# Designing an antibody Fv against a YCII-related protein

The target is a bacterial YCII-related domain-containing protein.

Target sequence: MYILNISYSQAPAAVQPYIPSHGAWVKQHIDDGSFLFAGPKKSGLGGMILASAMPKPALLALLAGDSYVQADVADYQIAEFDCKIAARTLESLLSAA

Starting Fv, with heavy (HC) and light (LC) chains each numbered sequentially: VH: QVQLQESGPGLVKPSETLSLTCTVSGFSDSLNRLHWVRQAPGKGLEWLGVIHFGVYTKYNTPFTSRLTISVDTSKNQFSLKLSSVTAADTAVYYCARPSPGGSVHWGQGTLVTVSS VL: EIVLTQSPDFQSVTPKEKVTITCRASQSVGSSLHWYQQKPDQSPKLLIKHASELMSGIPSRFSGSGSGTDFTLTINSLEAEDAATYYCQQTLSFPWTFGQGTKLEIK

This is the structural model for those sequences.
């Protein structure tokens, strides 16, 4: 699984034109199961996405469709991890032992 | 500490392909975005293009037919190929990488001369 | 394409003097304008991002101002080490562009 930490690399005003298309792209991938949840950072300078397990090349191809990436207005920090312990309602996310 | 180093031949013949590499070290997400910029002798800076995640590329308009930016993920190396070069392509070539702090890391640059 | 025009192209300056360099954009870039310093045989160095945000490690004698189409880089008390070429850059829209440069020399 992946934690996607998105940080604006430009002033917030320069990012504003891309917020609607970025939001639509996030929702598209929530709907197709690639993303599990997402939200804005409390700083107002980016967002967080939890992505499902997939091969890293597939993740990178998916991220290339983000308007933030294509307009070069944000940076992604990508942390890959295995879900080994989960709350009862999230047990479907546990990685195979 | 992020470090960038350009390398390639210093001399390329007209009509041939200029080929450069940029090696990035000092962090684990080397597949993030990387920009190429050049500077002709005595001239200003010219943005050539960018690659994101080894997949998405955007090129400056005059170069869309001649420029290819790519990455070799096994070596953390970015590549620039410029085909059909002329003397006008003689320049110092830089790779540059914005970082999450808003700083920009630049390589030292490498001079490529296009001459017979 | 957004064209950036700097003024002056060249200036010879006495140490301790105030220096002002301007950058004019052919259309609004908001605050997505940045200033670089380049010394001979060196790569460019980012001084100021987003019109007025001084980068860490850059001396406080450097400052930037402006928004939209008109921007200014100021060096309040020139030091000998500030002899360099200065470039503005816009990153609002592709292609990203640089100004033609302003060369400062010490008298």
């Amino acid at each position: 699984m992946y934690i996607l930490n998105i940080s604006y690399s430009q002033a917030p005003a320069a990012v504003q034109p891309y917020i609607p298309s970025h939001g639509a792209w996030v929702k598209q991938h929530i709907d197709d199961g690639s993303f599990l949840f997402a939200g804005p950072k409390k700083s107002g300078l980016g967002g967080m996405i939890l992505a499902s397990a997939m091969p890293k090349p597939a993740l990178l191809a998916l991220l290339a469709g983000d308007s933030y990436v294509q307009a070069d207005v944000a940076d992604y920090q990508i942390a890959e991890f295995d879900c080994k312990i989960a709350a009862r309602t999230l047990e479907s996310l546990l990685s195979a032992a | 500490q992020v470090q960038l180093q350009e390398s390639g031949p210093g001399l390329v013949k007209p009509s041939e392909t200029l080929s450069l590499t940029c090696t990035v070290s000092g962090f684990s997400d080397s597949l993030n975005r990387l920009h190429w910029v050049r500077q002709a002798p005595g001239k200003g800076l010219e943005w050539l293009g960018v690659i994101h995640f080894g997949v998405y590329t955007k090129y400056n308009t005059p170069f869309t037919s001649r420029l290819t930016i790519s990455v070799d993920t096994s070596k953390n190396q970015f590549s620039l190929k410029l085909s059909s070069v002329t003397a006008a392509d003689t320049a110092v070539y830089y790779c540059a990488r914005p970082s999450p702090g808003g700083s920009v890391h630049w390589g030292q640059g490498t001079l490529v001369t296009v001459s017979s | 394409e957004i064209v950036l025009t700097q003024s002056p192209d060249f200036q010879s300056v006495t140490p301790k003097e105030k220096v002002t360099i301007t950058c004019r954009a052919s259309q609004s870039v908001g605050s997505s304008l940045h200033w670089y310093q380049q010394k001979p045989d060196q790569s460019p160095k980012l001084l100021i991002k987003h019109a007025s945000e001084l980068m860490s490690g850059i001396p406080s004698r450097f400052s930037g101002s402006g928004s939209g189409t008109d921007f200014t880089l100021t060096i309040n008390s020139l030091e000998a080490e500030d002899a360099a070429t200065y470039y503005c850059q816009q990153t609002l829209s592709f292609p990203w562009t640089f100004g033609q440069g302003t060369k400062l020399e010490i008298k």

Every structure and binding outcome described here comes from prediction, and none has been measured.

## Variant 1: HC Ser99

Swapping HC serine 99 to arginine leaves computed binding about the same. The serine, in CDR-H3, only grazes target Asp75, and the arginine finds no lasting partner despite its complementary charge. HC His52 gains a hydrogen bond to target Asp72, but the starting design remains the parent sequence.

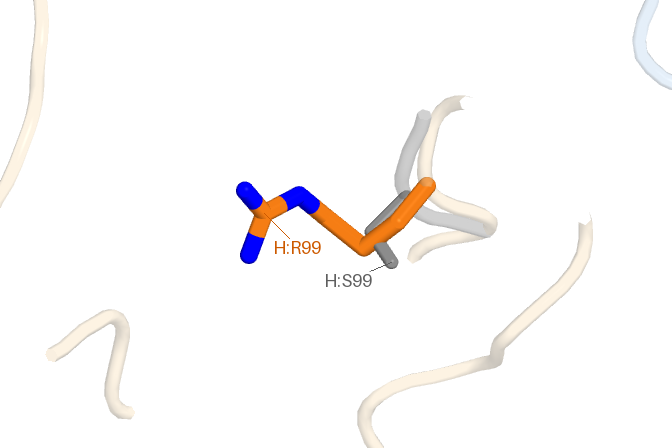
HC serine 99 to arginine, with the old side chain gray and the new one orange; target residues, blue in close-ups, are too distant to appear here. Only one of the repeated predictions is pictured each time, with dashes for its possible hydrogen bonds; the discussion ignores those that don't recur across predictions.

## Variant 2: HC Arg33 and Phe53

Changing HC arginine 33 to glutamine and HC phenylalanine 53 to tyrosine gives a large predicted loss. In the parent sequence, HC Arg33 forms salt bridges with target Asp72 and Asp75, while HC Phe53 rests against target Leu60, Leu63, Val69 and Tyr76. The variant cannot be placed reliably on the target. Glutamine removes a charge and tyrosine brings a hydroxyl to a hydrophobic patch, so either could be responsible.

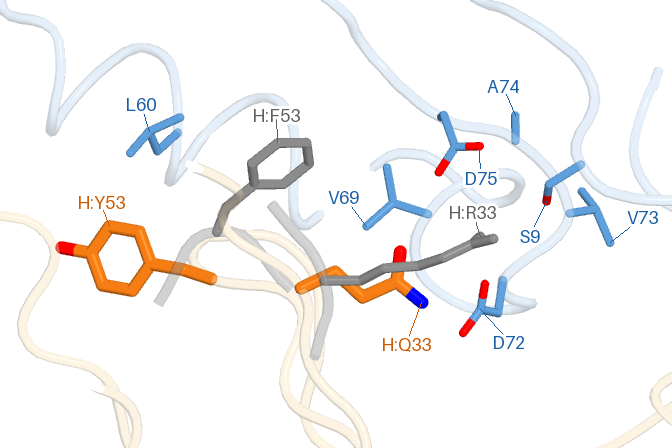
HC arginine 33 to glutamine and phenylalanine 53 to tyrosine, laid onto the parent pose near target Leu60, Val69, Asp72 and Asp75.

## Variant 3: HC Asn32 and LC Leu92

With HC asparagine 32 to tryptophan and LC leucine 92 to lysine, the Fv is a better predicted binder. HC Asn32, in CDR-H1, hydrogen-bonds to the backbone of target Tyr76; the tryptophan instead lies against target Lys56 and Leu60. LC position 92, in CDR-L3, trades a faint contact with target Ala14 for one with Gln10, and HC His52 again bonds to target Asp72.

Extra nonpolar burial by the tryptophan is a plausible explanation, but the effects of the swaps cannot be separated. Both enter the parent sequence.

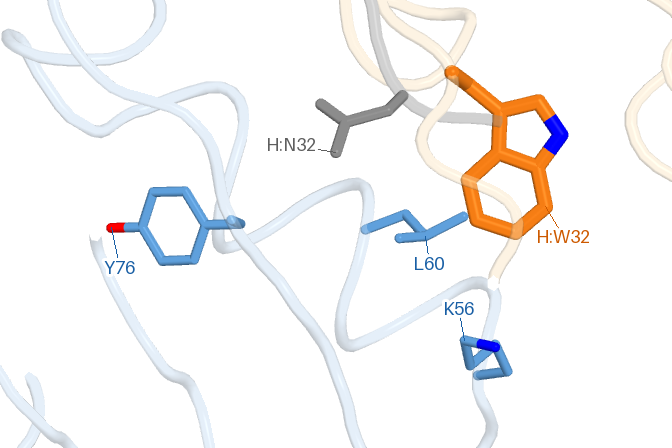
HC asparagine 32 to tryptophan, with target Lys56, Leu60 and Tyr76.

## Variant 4: HC Phe53 and LC Ser32

Combining HC phenylalanine 53 to leucine with LC serine 32 to asparagine sends computed binding sharply down. No dependable complex emerges, so only the old contacts offer guidance. HC Phe53, in CDR-H2, covers the target's hydrophobic patch, whereas LC Ser32, in CDR-L1, merely brushes target Gln10 and Ala14. Leucine may be too small to replace the ring, though the LC swap could also contribute. Neither is kept.

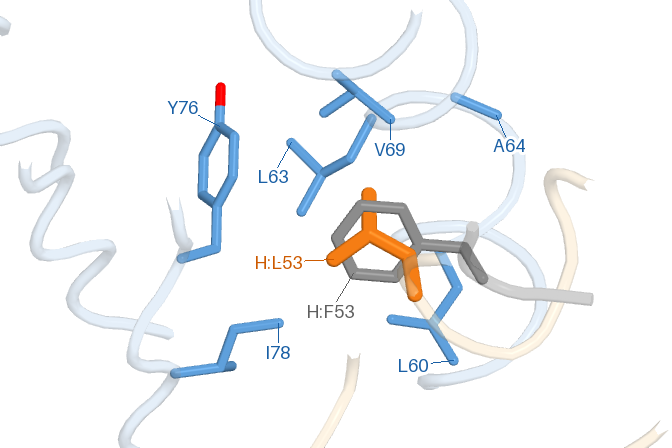
HC phenylalanine 53 to leucine, with target Leu60, Leu63, Val69 and Tyr76.

## Variant 5: HC Leu31 and Phe53

Swapping HC leucine 31 to phenylalanine and HC phenylalanine 53 to isoleucine makes the Fv far less likely to bind, by the model. HC Leu31 has no persistent target contact to lose, and the variant's placement is too uncertain to reveal new ones. Another aliphatic residue at HC position 53 has now accompanied a large loss, suggesting that hydrophobicity alone is insufficient, although neither variant isolates that swap.

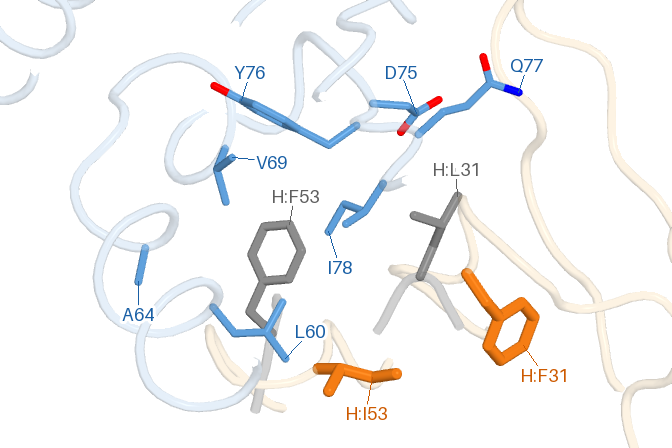
HC leucine 31 to phenylalanine and phenylalanine 53 to isoleucine, with target Leu60, Val69, Tyr76 and Ile78.

## Variant 6: HC Ser99

HC serine 99 to arginine, made in the current parent sequence, is a predicted gain. The arginine itself only skims target Ser9, in place of the serine's slight contact with target Asp75. The larger changes lie around it: HC Gly101 forms a backbone-to-backbone hydrogen bond with target Tyr8, HC Pro100 meets target Ser7, and HC Trp32 reaches target Ile78. HC Val55 loses contact with target Ala64.

The arginine may act indirectly, by changing how CDR-H3 sits. Since it was neutral in variant 1, its benefit appears to depend on one or both swaps from variant 3. It is carried forward.

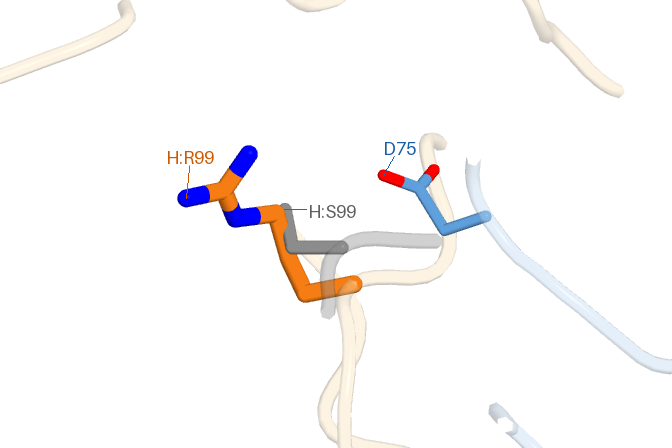
HC serine 99 to arginine, with target Asp75.

## Variant 7: HC His52

Changing HC histidine 52 to tryptophan yields a much poorer predicted binder. This CDR-H2 histidine nestles against target Val69 and Asp72, hydrogen-bonding to Asp72 and to the Val69 backbone. With tryptophan, the prediction settles on no trustworthy arrangement. The larger ring probably cannot fit the same space or reproduce the polar contacts.

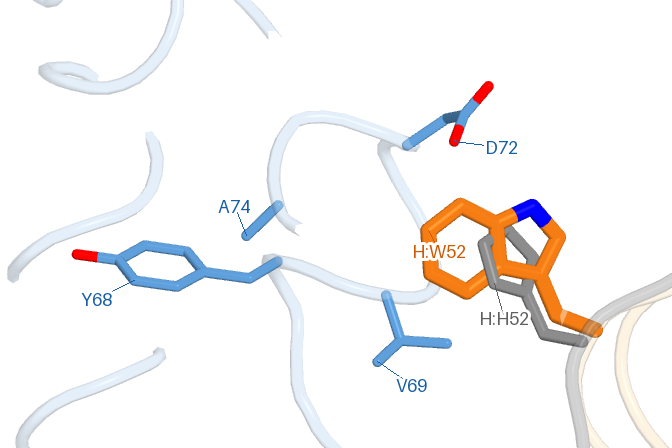
HC histidine 52 to tryptophan, with target Tyr68, Val69, Asp72 and Ala74.

## Variant 8: HC Phe53

On swapping HC phenylalanine 53 to tryptophan, computed binding goes down steeply. The new ring retains target Leu60, Leu63 and Tyr76 but exchanges Val69 for Ile78. Meanwhile, HC Trp32 loses target Leu60 and Ile78. HC Arg33 leans against target Asp72, and its hydrogen bond to the target backbone moves from Asp72 to Ala74.

Aromatic character is thus not enough. The bulkier ring seems to compete with HC Trp32 for the same surface, and phenylalanine stays.

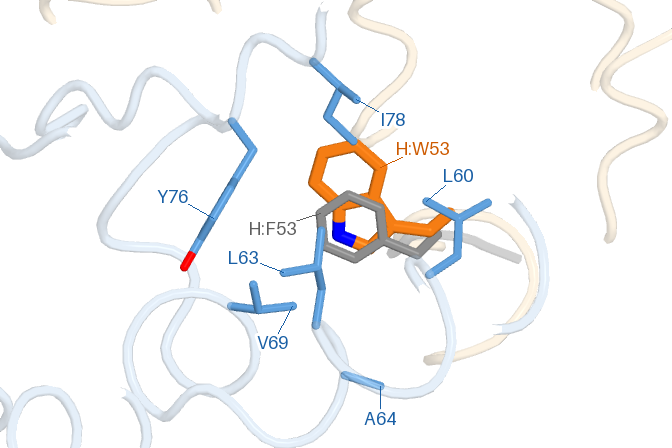
HC phenylalanine 53 to tryptophan, with target Leu60, Leu63, Val69, Tyr76 and Ile78.

## Variant 9: HC Arg33

HC arginine 33 to phenylalanine brings a large predicted loss. In the parent sequence, this CDR-H1 arginine pairs with target Asp72 and Asp75 and hydrogen-bonds to target Ser9 and the Asp72 backbone. The variant has no reliable docked structure, but a phenyl ring offers neither charge nor hydrogen-bond donors, which likely accounts for the result.

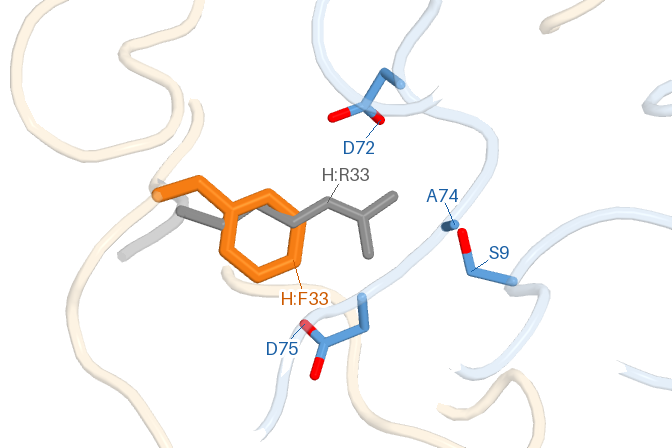
HC arginine 33 to phenylalanine, laid onto the parent pose beside target Ser9, Asp72, Ala74 and Asp75.

## Variant 10: HC Arg33

With HC arginine 33 to leucine, the model finds the Fv much less likely to bind. Again its position on the target is unresolved. Leucine is smaller than phenylalanine yet also fares badly, pointing to the missing polar network around target Asp72 and Asp75 more than to crowding by a ring.

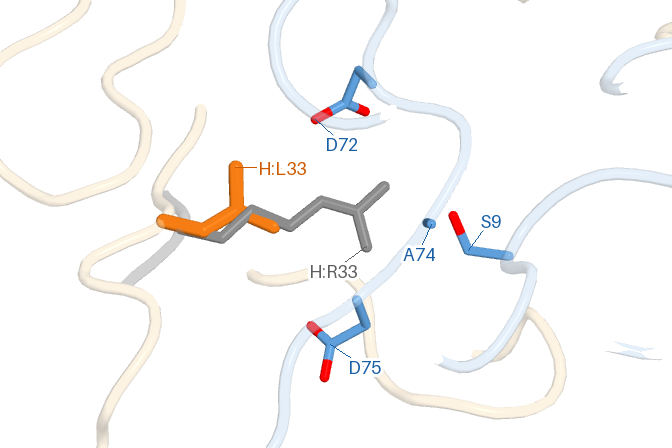
HC arginine 33 to leucine, laid onto the parent pose beside target Ser9, Asp72, Ala74 and Asp75.

## Variant 11: LC His50

Swapping LC histidine 50 to alanine makes computed binding go up. The CDR-L2 histidine lies against target Gln10 and Ala11 and hydrogen-bonds to the Ala11 backbone, while alanine hardly reaches Ala11. Hydrogen bonds to target Gln10 from LC Ser32 and the LC Thr91 backbone also disappear, as does the contact between LC Phe94 and target Asp72.

These contact changes are all losses and do not explain the improvement. LC Ala50 joins the parent sequence.

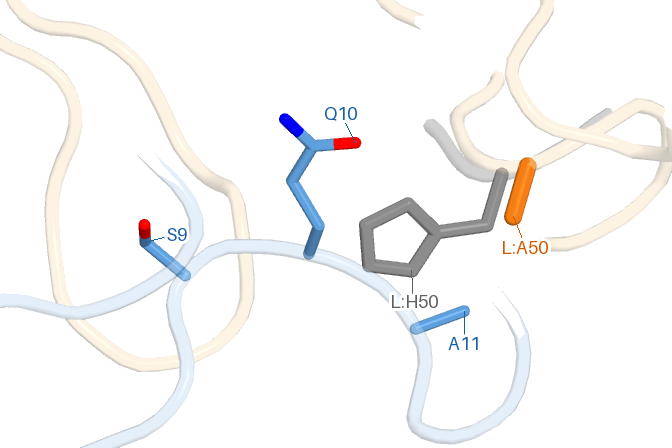
LC histidine 50 to alanine, with target Ser9, Gln10 and Ala11.

## Variant 12: HC Trp32 and Phe53

Together, HC tryptophan 32 to valine and HC phenylalanine 53 to aspartate make a far poorer predicted binder. The parent's rings jointly cover target Lys56, Leu60, Leu63, Val69, Tyr76 and Ile78, and without them no credible complex is predicted. Valine shortens the reach, while aspartate would put a charge against nonpolar side chains. Either or both may be costly.

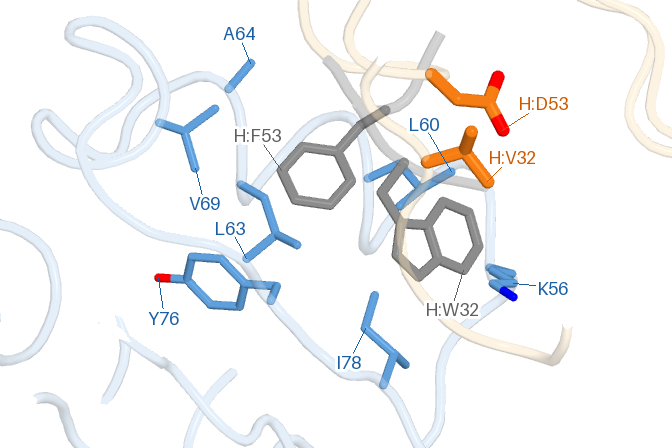
HC tryptophan 32 to valine and phenylalanine 53 to aspartate, with target Lys56, Leu60, Leu63, Val69, Tyr76 and Ile78.

## Variant 13: LC Ser32

LC serine 32 to asparagine, on its own, is a predicted loss. Both side chains make only glancing contact with target Gln10 and Ala14, and HC Arg33 gains a hydrogen bond to the target Ala74 backbone, so the contacts supply no clear cause. The swap may also have contributed to the larger loss in variant 4, although the parent sequence has since changed.

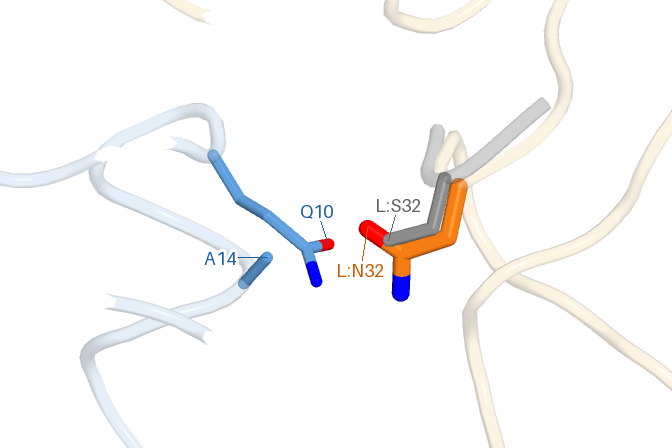
LC serine 32 to asparagine, with target Gln10 and Ala14.

## Variant 14: HC Arg33 and Tyr56

Pairing HC arginine 33 to tyrosine with HC tyrosine 56 to serine drives computed binding far down. HC Tyr33 contacts target Val69 and Asp75 and hydrogen-bonds to the Ala74 backbone, but the salt bridges are gone. In CDR-H2, the ring contact with target Gln70 gives way to hydrogen bonds from HC Ser56 and HC Lys58.

The new bonds apparently do not compensate. Loss of the charge fits every replacement of HC Arg33 tried, though removing HC Tyr56 may add to the cost.

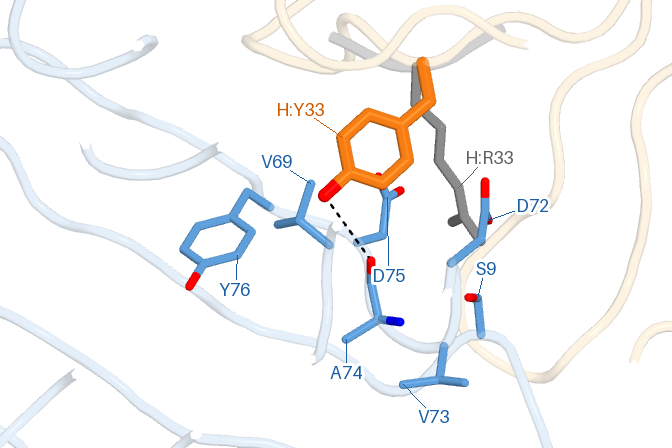
HC arginine 33 to tyrosine, with target Ser9, Val69, Asp72, Ala74 and Asp75.

## Variant 15: HC His35

Changing HC histidine 35 to tryptophan leaves the Fv less likely to bind, by the model. Either residue at this CDR-H1 position hydrogen-bonds to target Asp72. The variant even adds contacts: LC Phe94 touches target Asp72, LC Trp96 hydrogen-bonds to it, and the LC Thr91 backbone bonds to target Gln10. These do not explain the loss; crowding within the Fv is one possibility. Histidine is retained.

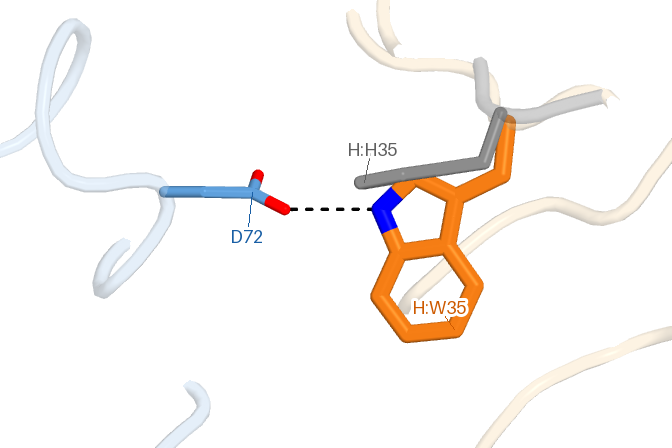
HC histidine 35 to tryptophan, with target Asp72.

## Variant 16: HC Trp32 and LC Trp96

HC tryptophan 32 to leucine and LC tryptophan 96 to arginine together give a predicted gain. HC Leu32 keeps contact with target Ile78 but gives up Lys56 and Leu60. In CDR-L3, LC Trp96 simply rests against target Asp72, whereas arginine forms a salt bridge with it and hydrogen-bonds to the target Ala71 backbone. Hydrogen bonds also appear between HC Arg33 and the target Ala74 backbone, and between the LC Thr91 backbone and target Gln10.

Better charge pairing is an attractive explanation, but neither swap is tested alone. Both pass into the parent sequence.

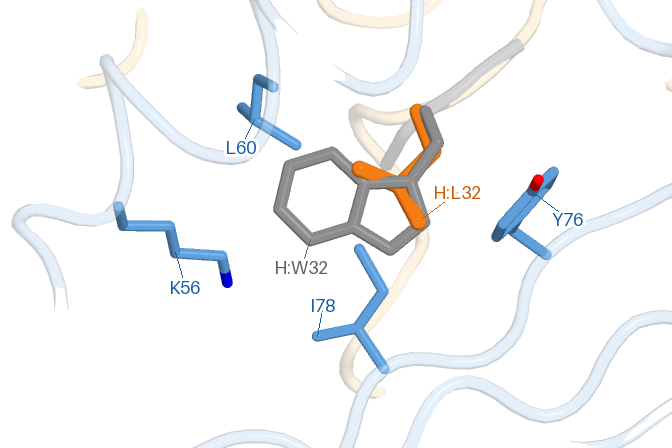
HC tryptophan 32 to leucine, with target Lys56, Leu60, Tyr76 and Ile78.

## Variant 17: HC Val50

Swapping HC valine 50 to threonine produces a much poorer predicted binder. The CDR-H2 valine just reaches target Asp72, and threonine holds no consistent contact. HC Arg33 now presses against target Asp72 but loses its hydrogen bonds to target Ser9 and the backbones of Asp72 and Ala74, while LC Ser32 gains one to target Gln10. The valine may help position HC Arg33, a role that a similarly sized polar residue seems unable to fill.

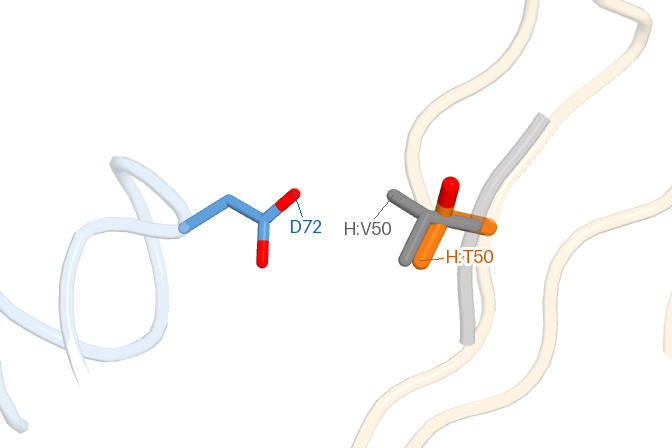
HC valine 50 to threonine, with target Asp72.

## The resulting design

Variant 16 is the best overall, a far better predicted binder than the start, with a confidently modelled interface. It differs from the starting Fv by HC Leu32, HC Arg99, LC Ala50, LC Lys92 and LC Arg96.

Final sequence: VH: QVQLQESGPGLVKPSETLSLTCTVSGFSDSLLRLHWVRQAPGKGLEWLGVIHFGVYTKYNTPFTSRLTISVDTSKNQFSLKLSSVTAADTAVYYCARPRPGGSVHWGQGTLVTVSS VL: EIVLTQSPDFQSVTPKEKVTITCRASQSVGSSLHWYQQKPDQSPKLLIKAASELMSGIPSRFSGSGSGTDFTLTINSLEAEDAATYYCQQTKSFPRTFGQGTKLEIK

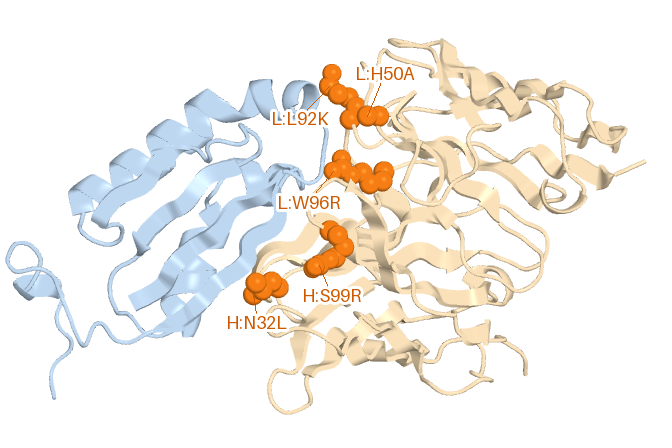
The whole final complex, with the target pale blue, the binder pale orange and side chains that differ from the start as orange spheres.

## What this target wants from a binder

The predictions favor positive charges and hydrogen-bond donors around target Asp72 and Asp75. HC Arg33 bridges both, HC Arg97 pairs with Asp75, and LC Arg96, HC His35 and HC His52 converge on Asp72. They also favor phenylalanine at HC position 53, against target Leu60, Leu63, Val69 and Tyr76, with a hydrophobic residue at HC position 32 beside target Ile78.

Around these centers, HC Tyr56 meets target Gln70, LC Thr91 hydrogen-bonds to target Gln10, and HC Pro100 and Gly101 lie along target Ser7 and Tyr8. HC Arg99 and LC Ala50 are favored in this background despite little direct contact.

The predictions argue against uncharged residues at HC position 33, tryptophan at HC positions 35, 52 or 53, threonine at HC position 50, and asparagine at LC position 32. Every other replacement of HC Phe53 also accompanies a large predicted loss, though always alongside a second swap. The favored course is to preserve HC Arg33, His52 and Phe53 and seek gains in the surrounding loops.